User: How can a nanobody grip a mostly helical surface where hydrophobic side chains lie among charges of both signs? The target is a UPF0033 domain-containing protein from Pseudomonadota.

Target sequence: MSETVLDVRGLSCPLPVLKANRVLRDLPEGARLRVLATDRASVSDFQVFCRETGHALVSFADENGVFAFTIKRRAQG

Starting nanobody: QLQLVESGGGLVQAGGSMRLSCAASRNIALKGAGWHRQAPGKQRELVAKIVLSKIDYADSVKGRFTISRDNTKNTVYLQMNSLKVEDTAVYYCAAETFHGDDEYWGQGTQVTVSS

Co-folded model of the target and the binder:
Amino acid sequence: MSETVLDVRGLSCPLPVLKANRVLRDLPEGARLRVLATDRASVSDFQVFCRETGHALVSFADENGVFAFTIKRRAQG
Amino acid sequence: QLQLVESGGGLVQAGGSMRLSCAASRNIALKGAGWHRQAPGKQRELVAKIVLSKIDYADSVKGRFTISRDNTKNTVYLQMNSLKVEDTAVYYCAAETFHGDDEYWGQGTQVTVSS
Repeated sequence: MSETVLDVRGLSCPLPVLKANRVLRDLPEGARLRVLATDRASVSDFQVFCRETGHALVSFADENGVFAFTIKRRAQG
Repeated sequence: QLQLVESGGGLVQAGGSMRLSCAASRNIALKGAGWHRQAPGKQRELVAKIVLSKIDYADSVKGRFTISRDNTKNTVYLQMNSLKVEDTAVYYCAAETFHGDDEYWGQGTQVTVSS
């Protein structure tokens, strides 16, 4: 299973979500994006982002201040 | 179409307070929203912006103005305290969504601060 990885560690809100949004727009429907972030605001920002766009937040992990999100691109009708 | 409607403007004495509201016409996937103002003979300037959890203010309003949003009402607010005559302007709401690159603008609401 290949998935695209976006490394946004060291970047501050709103940049992690803005970059993820651009990457996701270019991915096929159903594809997965793994995002690595360190800004604490990313936890709530990605929850809002996925809720508002319809992308699925498949998983979240906090590993010593590195937040890893797996996001599945929503299907288009 | 997303439509933005400003309200809450009017006449206020210097030192007073006023709250502007910006209501969106539909449930919003807002990336961000902000307030701009244009005084007579001047260019429109950013007053306050909220993008996700990041909030920014123009230096001229820091400590006096507060931007906020109410997710349950699809509304963005600008609380303006310690108003000065120099704050007199037409205030515009602007917003962007995650679903496109377009920026949406309201019609503007007049704020007049008298001494």

Reply: It has to bury nonpolar surface while leaving charged groups a partner or access to water. All structures and binding effects here come from computation rather than measurement. Numbering is sequential along each chain, not by an antibody scheme.

In the binder's CDR1, Ala29 rests on target Glu52 and Lys31 on target Leu18. CDR2 residues 51 to 54 cover target Cys13, Pro14, Val17 and Asp45. In CDR3, Phe98 lies against target Val17, Asn21, Phe49 and Thr53, while Asp101 forms a salt bridge with target Arg25. Every substitution is made in the best binder so far, called the template.

User: Would Lys31 to Ile with Phe98 to Asp strengthen the grip?

Reply: No, the predicted grip is far weaker. The mutant has no reliable placement, so its contacts are unknown. Replacing the ring beside target Val17 and Phe49 with a carboxylate probably costs packing, though losing the lysine on target Leu18 may contribute.

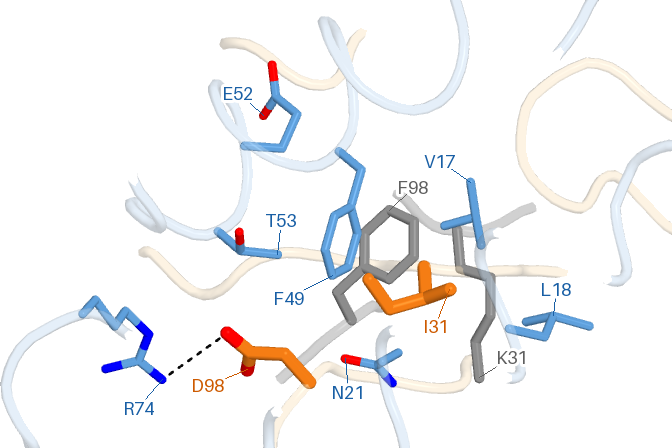
Phe98 to Asp and Lys31 to Ile near target Val17, Leu18 and Phe49, with old side chains gray, new ones orange and target residues blue. In every panel, a dashed line is a polar contact in that particular model; only those that persist from model to model count as bonds in the text.

User: I need a binder at least as good as the template. Does Ser53 to Tyr with Lys54 to Trp clear that bar?

Reply: No, it is predicted to fall far short. Ser53 hydrogen-bonds to target Asp45 through backbone and side chain, and Lys54 leans on target Cys13 and Pro14. The mutant finds no convincing fit, perhaps because the rings crowd this turn.

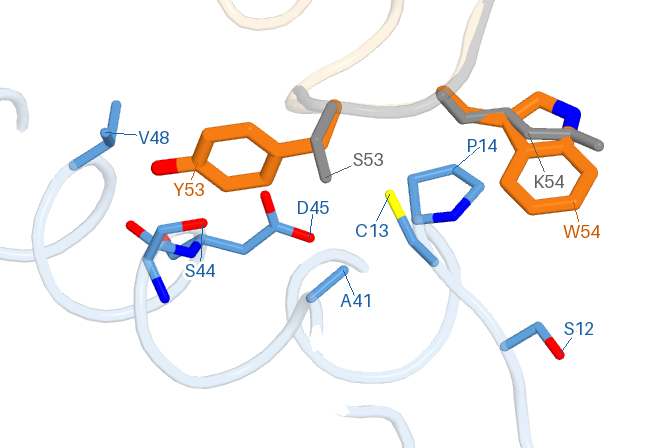
Ser53 to Tyr and Lys54 to Trp, laid onto the template's pose near target Cys13, Pro14 and Asp45.

User: Will the target be bound less tightly after Ser53 to Trp and Phe98 to Ser?

Reply: Yes, far less tightly in the model, with no dependable arrangement. The hydroxyl that bonds to target Asp45 and the ring against target Phe49 disappear together, so their effects cannot be separated.

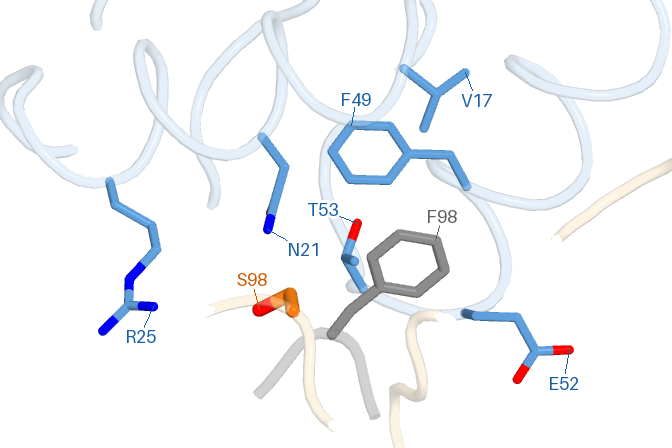
Phe98 to Ser, laid onto the template's pose near target Val17, Asn21 and Phe49.

User: Would Leu52 to Phe alone strengthen binding?

Reply: No, computed binding weakens sharply. Leu52 nestles against target Pro14, Val17 and Asp45, whereas the mutant cannot be placed with confidence. A broad, rigid ring may be the wrong shape here.

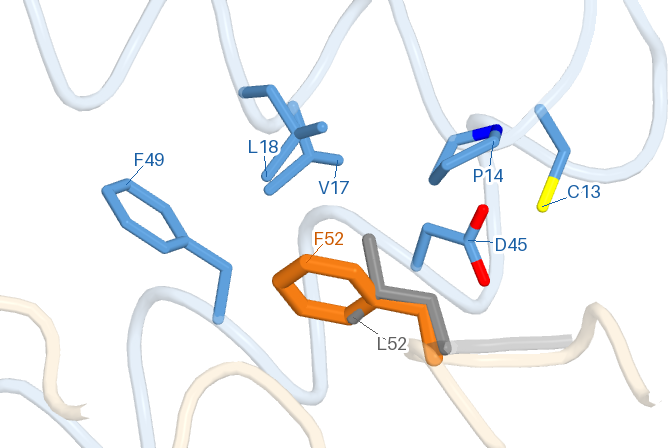
Leu52 to Phe beside target Pro14, Val17 and Asp45.

User: Does Leu52 to Tyr at least match the template?

Reply: No, its predicted binding falls far below. A hydroxyl could in principle reach target Asp45, but no credible arrangement replaces the leucine's packing. This again suggests a poor fit for rings.

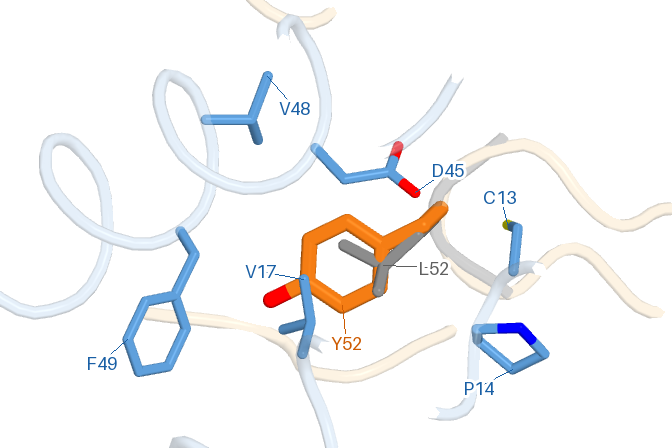
Leu52 to Tyr near target Pro14, Asp45 and Val48.

User: Will His99 to Lys loosen the hold?

Reply: No, the expected hold is about equally tight, and the template stays. This CDR3 histidine only grazes target Thr53 and Arg74. Lysine puts a like charge near that arginine, while binder Phe98 gains a backbone hydrogen bond to target Arg25. The effects may offset each other.

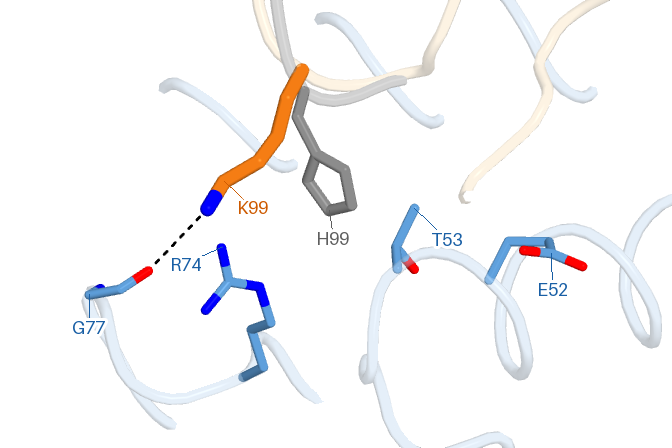
His99 to Lys near target Thr53 and Arg74.

User: Would Leu52 to Thr improve the grip?

Reply: No, the modelled grip weakens, though less than with the rings. The mutant's placement is uncertain. Threonine is shorter and more polar than leucine, so it probably covers target Pro14 and Val17 less well.

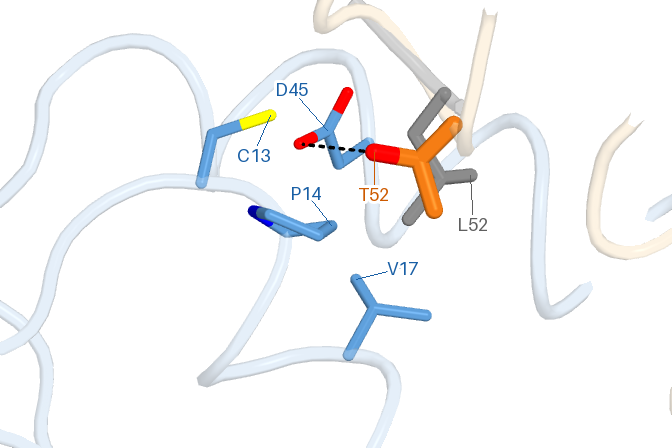
Leu52 to Thr beside target Pro14, Val17 and Asp45.

User: Does Gly100 to Asp clear the template's bar?

Reply: Yes, it is predicted to surpass it, and becomes the new template. The CDR3 glycine has no steady contact, and aspartate just brushes target Arg25. So light a touch explains little, but charge attraction or a less flexible loop could help.

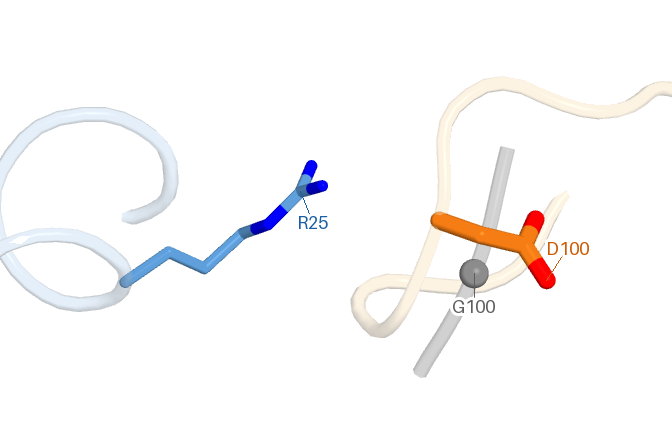
Gly100 to Asp near target Arg25.

User: Will binding be looser after Val51 to Ile, Phe98 to Val and Asp100 to Gly?

Reply: Yes, much looser, by prediction. Ile51 keeps target Pro14 and adds Leu18, but Val98 leaves the phenylalanine's patch for target Leu18, losing the template's backbone hydrogen bond to target Asn21. Gly100 makes no lasting contact. Binder Lys54 also leaves target Pro14, and the Asp101 salt bridge to target Arg25 breaks, suggesting that the whole binder shifts.

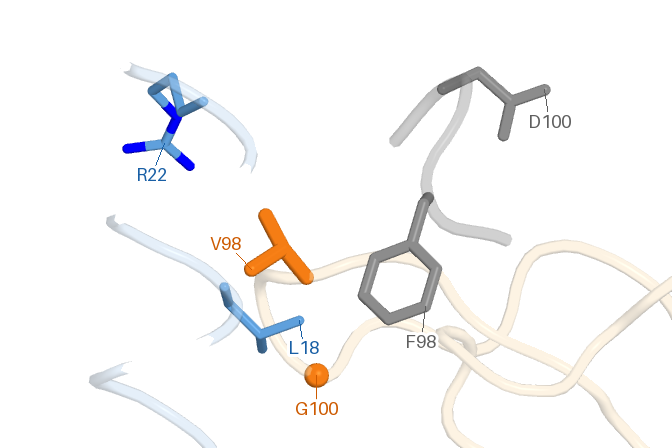
Phe98 to Val and Asp100 to Gly near target Leu18 and Arg22, with the old binder laid onto the new pose.

User: Would Phe98 to Ser by itself strengthen the hold?

Reply: No, it greatly weakens the computed hold and leaves no trustworthy pose. This mutant isolates position 98. Serine presumably cannot span target Val17, Asn21, Phe49 and Thr53 as the ring does.

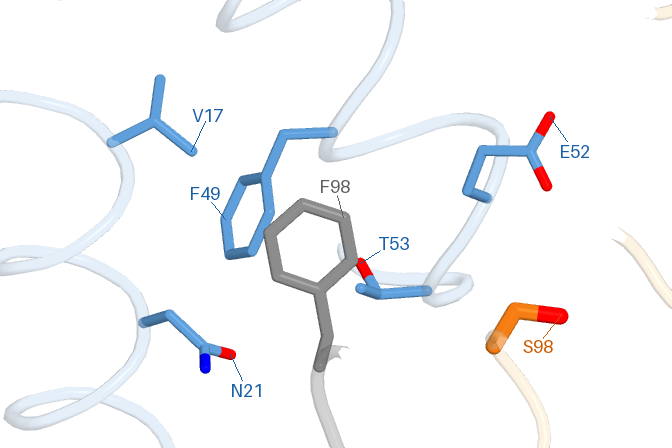
Phe98 to Ser, overlaid on the template's pose beside target Asn21, Phe49 and Thr53.

User: Is Lys31 to Val with Phe98 to Gln at least as good as the template?

Reply: No, it is expected to bind far worse, and its position is unresolved. Glutamine is longer than serine but still offers target Phe49 no broad nonpolar face. Any effect of replacing the lysine beside target Leu18 is mixed in.

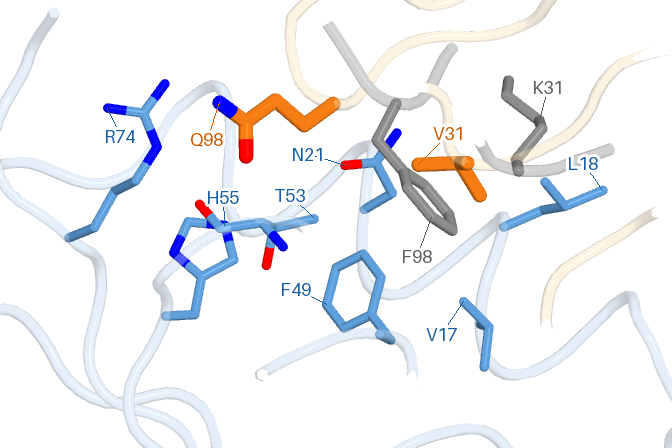
Phe98 to Gln and Lys31 to Val near target Leu18, Asn21 and Phe49.

User: Will the target be held less tightly after Leu52 to Met and His99 to Tyr?

Reply: No, more tightly in the prediction, and both substitutions enter the template. Met52 keeps target Pro14, Val17 and Asp45 and also reaches Val48, plausibly because a flexible chain fits where rings do not. Tyr99 skims target Arg25 and Arg74, as histidine does in the preceding template, plus Glu52 and Thr53. Neither change can take sole credit.

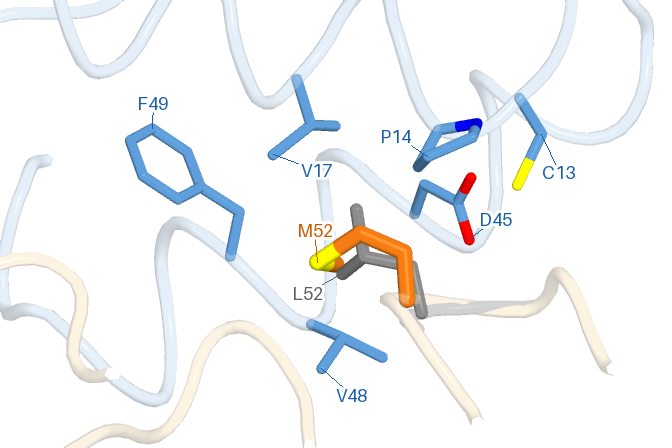
Leu52 to Met among target Pro14, Val17, Asp45 and Val48.

User: Would Lys31 to Pro, Met52 to Ile and Phe98 to Tyr strengthen the grip?

Reply: Yes, predicted binding strengthens, and this mutant becomes the template. Tyr98 gives up target Val17 but keeps Asn21, Phe49 and Thr53, adding packing and a hydrogen bond with target Glu52. Binder Ile52 trades target Val48 for Cys13 and Leu18, while Pro31 has no steady contact.

Elsewhere, the preceding template's Ala29 contact with target Thr53, Ser53 backbone bond to target Asp45 and Asp101 salt bridge to target Arg22 are lost. The new hydrogen bond and packing may outweigh these, though no substitution is isolated.

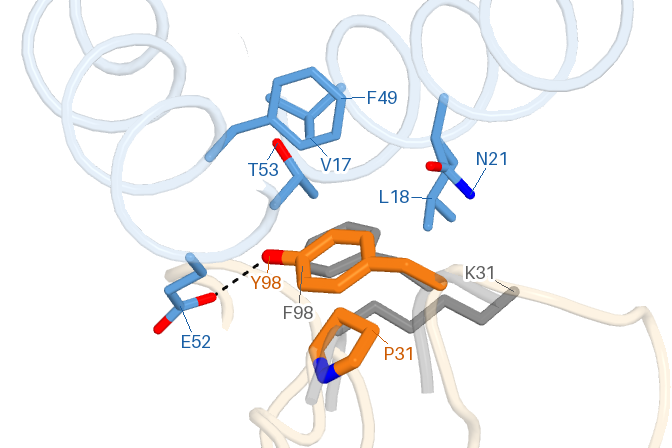
Phe98 to Tyr and Lys31 to Pro near target Leu18, Phe49 and Glu52.

User: Does the mutant with Ile52 to Leu, Tyr98 to Phe and Asp100 to Gly meet the template's standard?

Reply: No, it falls far short in the model, without a reliable pose. It removes the isoleucine that reaches target Cys13 and Leu18, the hydroxyl for target Glu52 and the charge near target Arg25. These are all starting residues restored, so they may work less well alongside Pro31 and Tyr99.

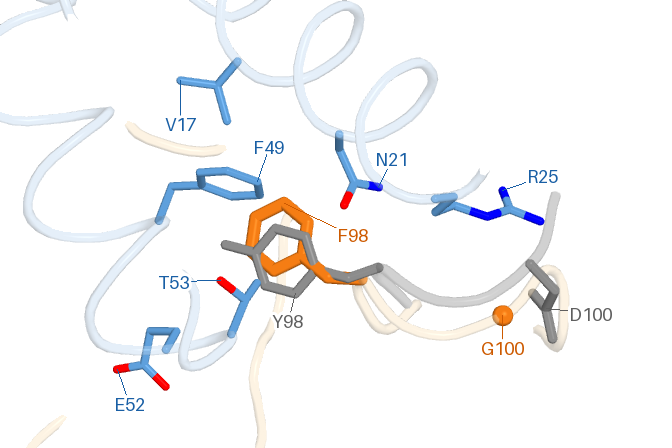
Tyr98 to Phe and Asp100 to Gly near target Arg25, Phe49 and Glu52.

User: Will binding loosen with only Ile52 to Leu and Asp100 to Gly?

Reply: Yes, computed binding is far looser. Leu52 contacts only target Pro14 and Val17, while Gly100 still grazes target Arg25. Ser53 regains its backbone bond to target Asp45, but Val51 leaves target Leu18, and Tyr98 loses both packing and hydrogen bonding with target Glu52. The tyrosine's contacts apparently depend on how other residues seat the binder.

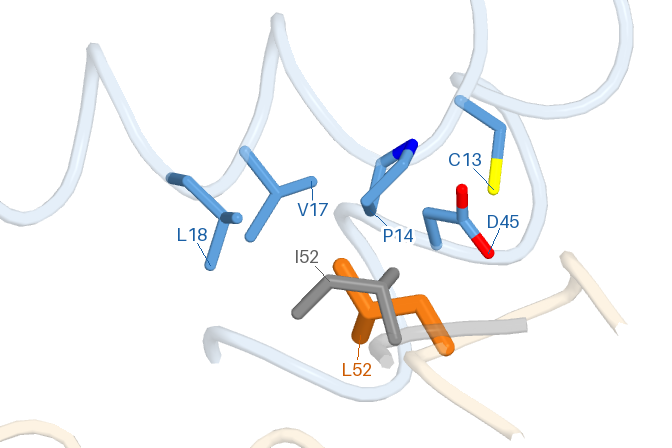
Ile52 to Leu among target Cys13, Pro14, Val17 and Leu18.

User: Would Ala29 to Val, Tyr98 to Asp and Tyr99 to Phe tighten the hold?

Reply: No, the expected hold is far weaker, and no clear placement emerges. Asp98 removes the ring and could repel target Glu52, its former partner. The parts played by position 29, beside that glutamate, and the peripheral position 99 are unknown.

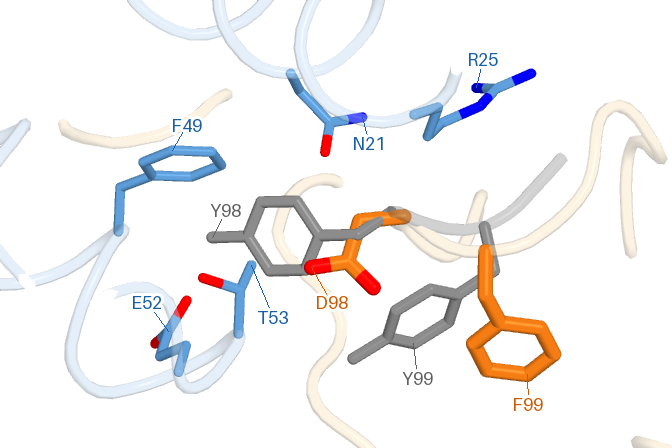
Tyr98 to Asp and Tyr99 to Phe, laid onto the template's pose near target Arg25, Phe49 and Glu52.

User: Does combining Ala29 to Thr, Tyr98 to Phe and Tyr99 to Leu clear the bar?

Reply: No, it is predicted to miss by a wide margin. Thr29 still rests on target Glu52, and Leu99 only brushes target Arg25 and Arg74. Phe98 retains target Asn21, Phe49 and Thr53 but loses Glu52. That loss is a plausible cause, though the other substitutions may share the blame.

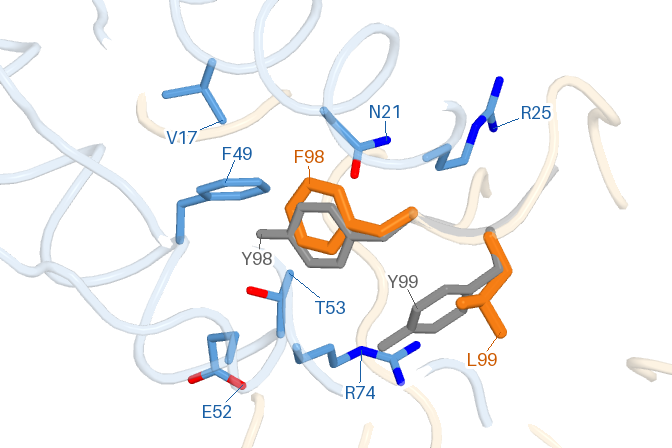
Tyr98 to Phe and Tyr99 to Leu near target Phe49, Glu52 and Arg74.

User: Will the target be bound less tightly after Ile52 to Leu and Tyr98 to Phe?

Reply: Yes, far less tightly by prediction, even with Asp100 kept. Leu52 loses target Cys13 and Leu18, Val51 also loses Leu18, and Phe98 loses target Glu52. The returning backbone bond from Ser53 to target Asp45 does not appear to compensate. The reverted pair matters, but its shares remain unresolved.

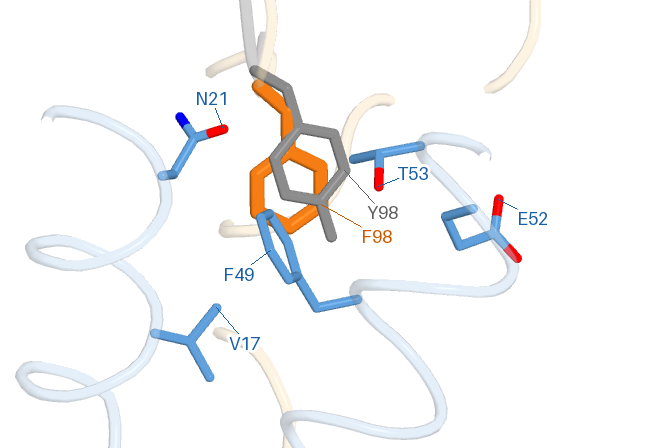
Tyr98 to Phe beside target Asn21, Phe49 and Glu52.

User: Which design is best overall?

Reply: The one carrying Lys31 to Pro, Leu52 to Ile, Phe98 to Tyr, His99 to Tyr and Gly100 to Asp. It is predicted to bind far better than the start, with a confidently modelled interface.

Final sequence: QLQLVESGGGLVQAGGSMRLSCAASRNIALPGAGWHRQAPGKQRELVAKIVISKIDYADSVKGRFTISRDNTKNTVYLQMNSLKVEDTAVYYCAAETYYDDDEYWGQGTQVTVSS

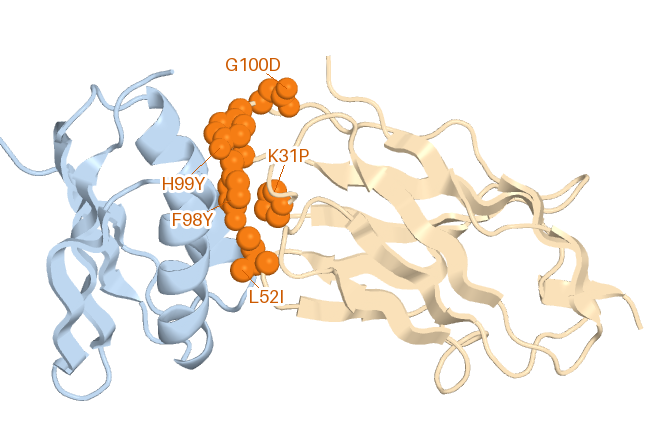
The whole final complex, with the target pale blue, the binder pale orange and side chains that differ from the start as orange spheres.

User: What does this target want from a binder?

Reply: The predictions favor anchors at binder positions 52 and 98. Position 52 suits a medium-sized, nonaromatic hydrophobic side chain, with isoleucine covering target Cys13, Pro14, Val17, Leu18 and Asp45. Position 98 suits an aromatic ring against target Asn21, Phe49 and Thr53, and tyrosine, in company with Ile52, adds a hydrogen bond to target Glu52.

Around them, the favored design keeps Val51 and Lys54 on target Pro14, Ser53 bonded to target Asp45, Ala29 against target Glu52, and aspartates 100 and 101 near target Arg25. Binder positions 31 and 99 make little direct contact.

The predictions disfavor rings or threonine at 52, small or nonaromatic polar residues at 98, and glycine at 100. Bulky aromatics at 53 and 54 also look unfavorable, although they appear only in combined substitutions.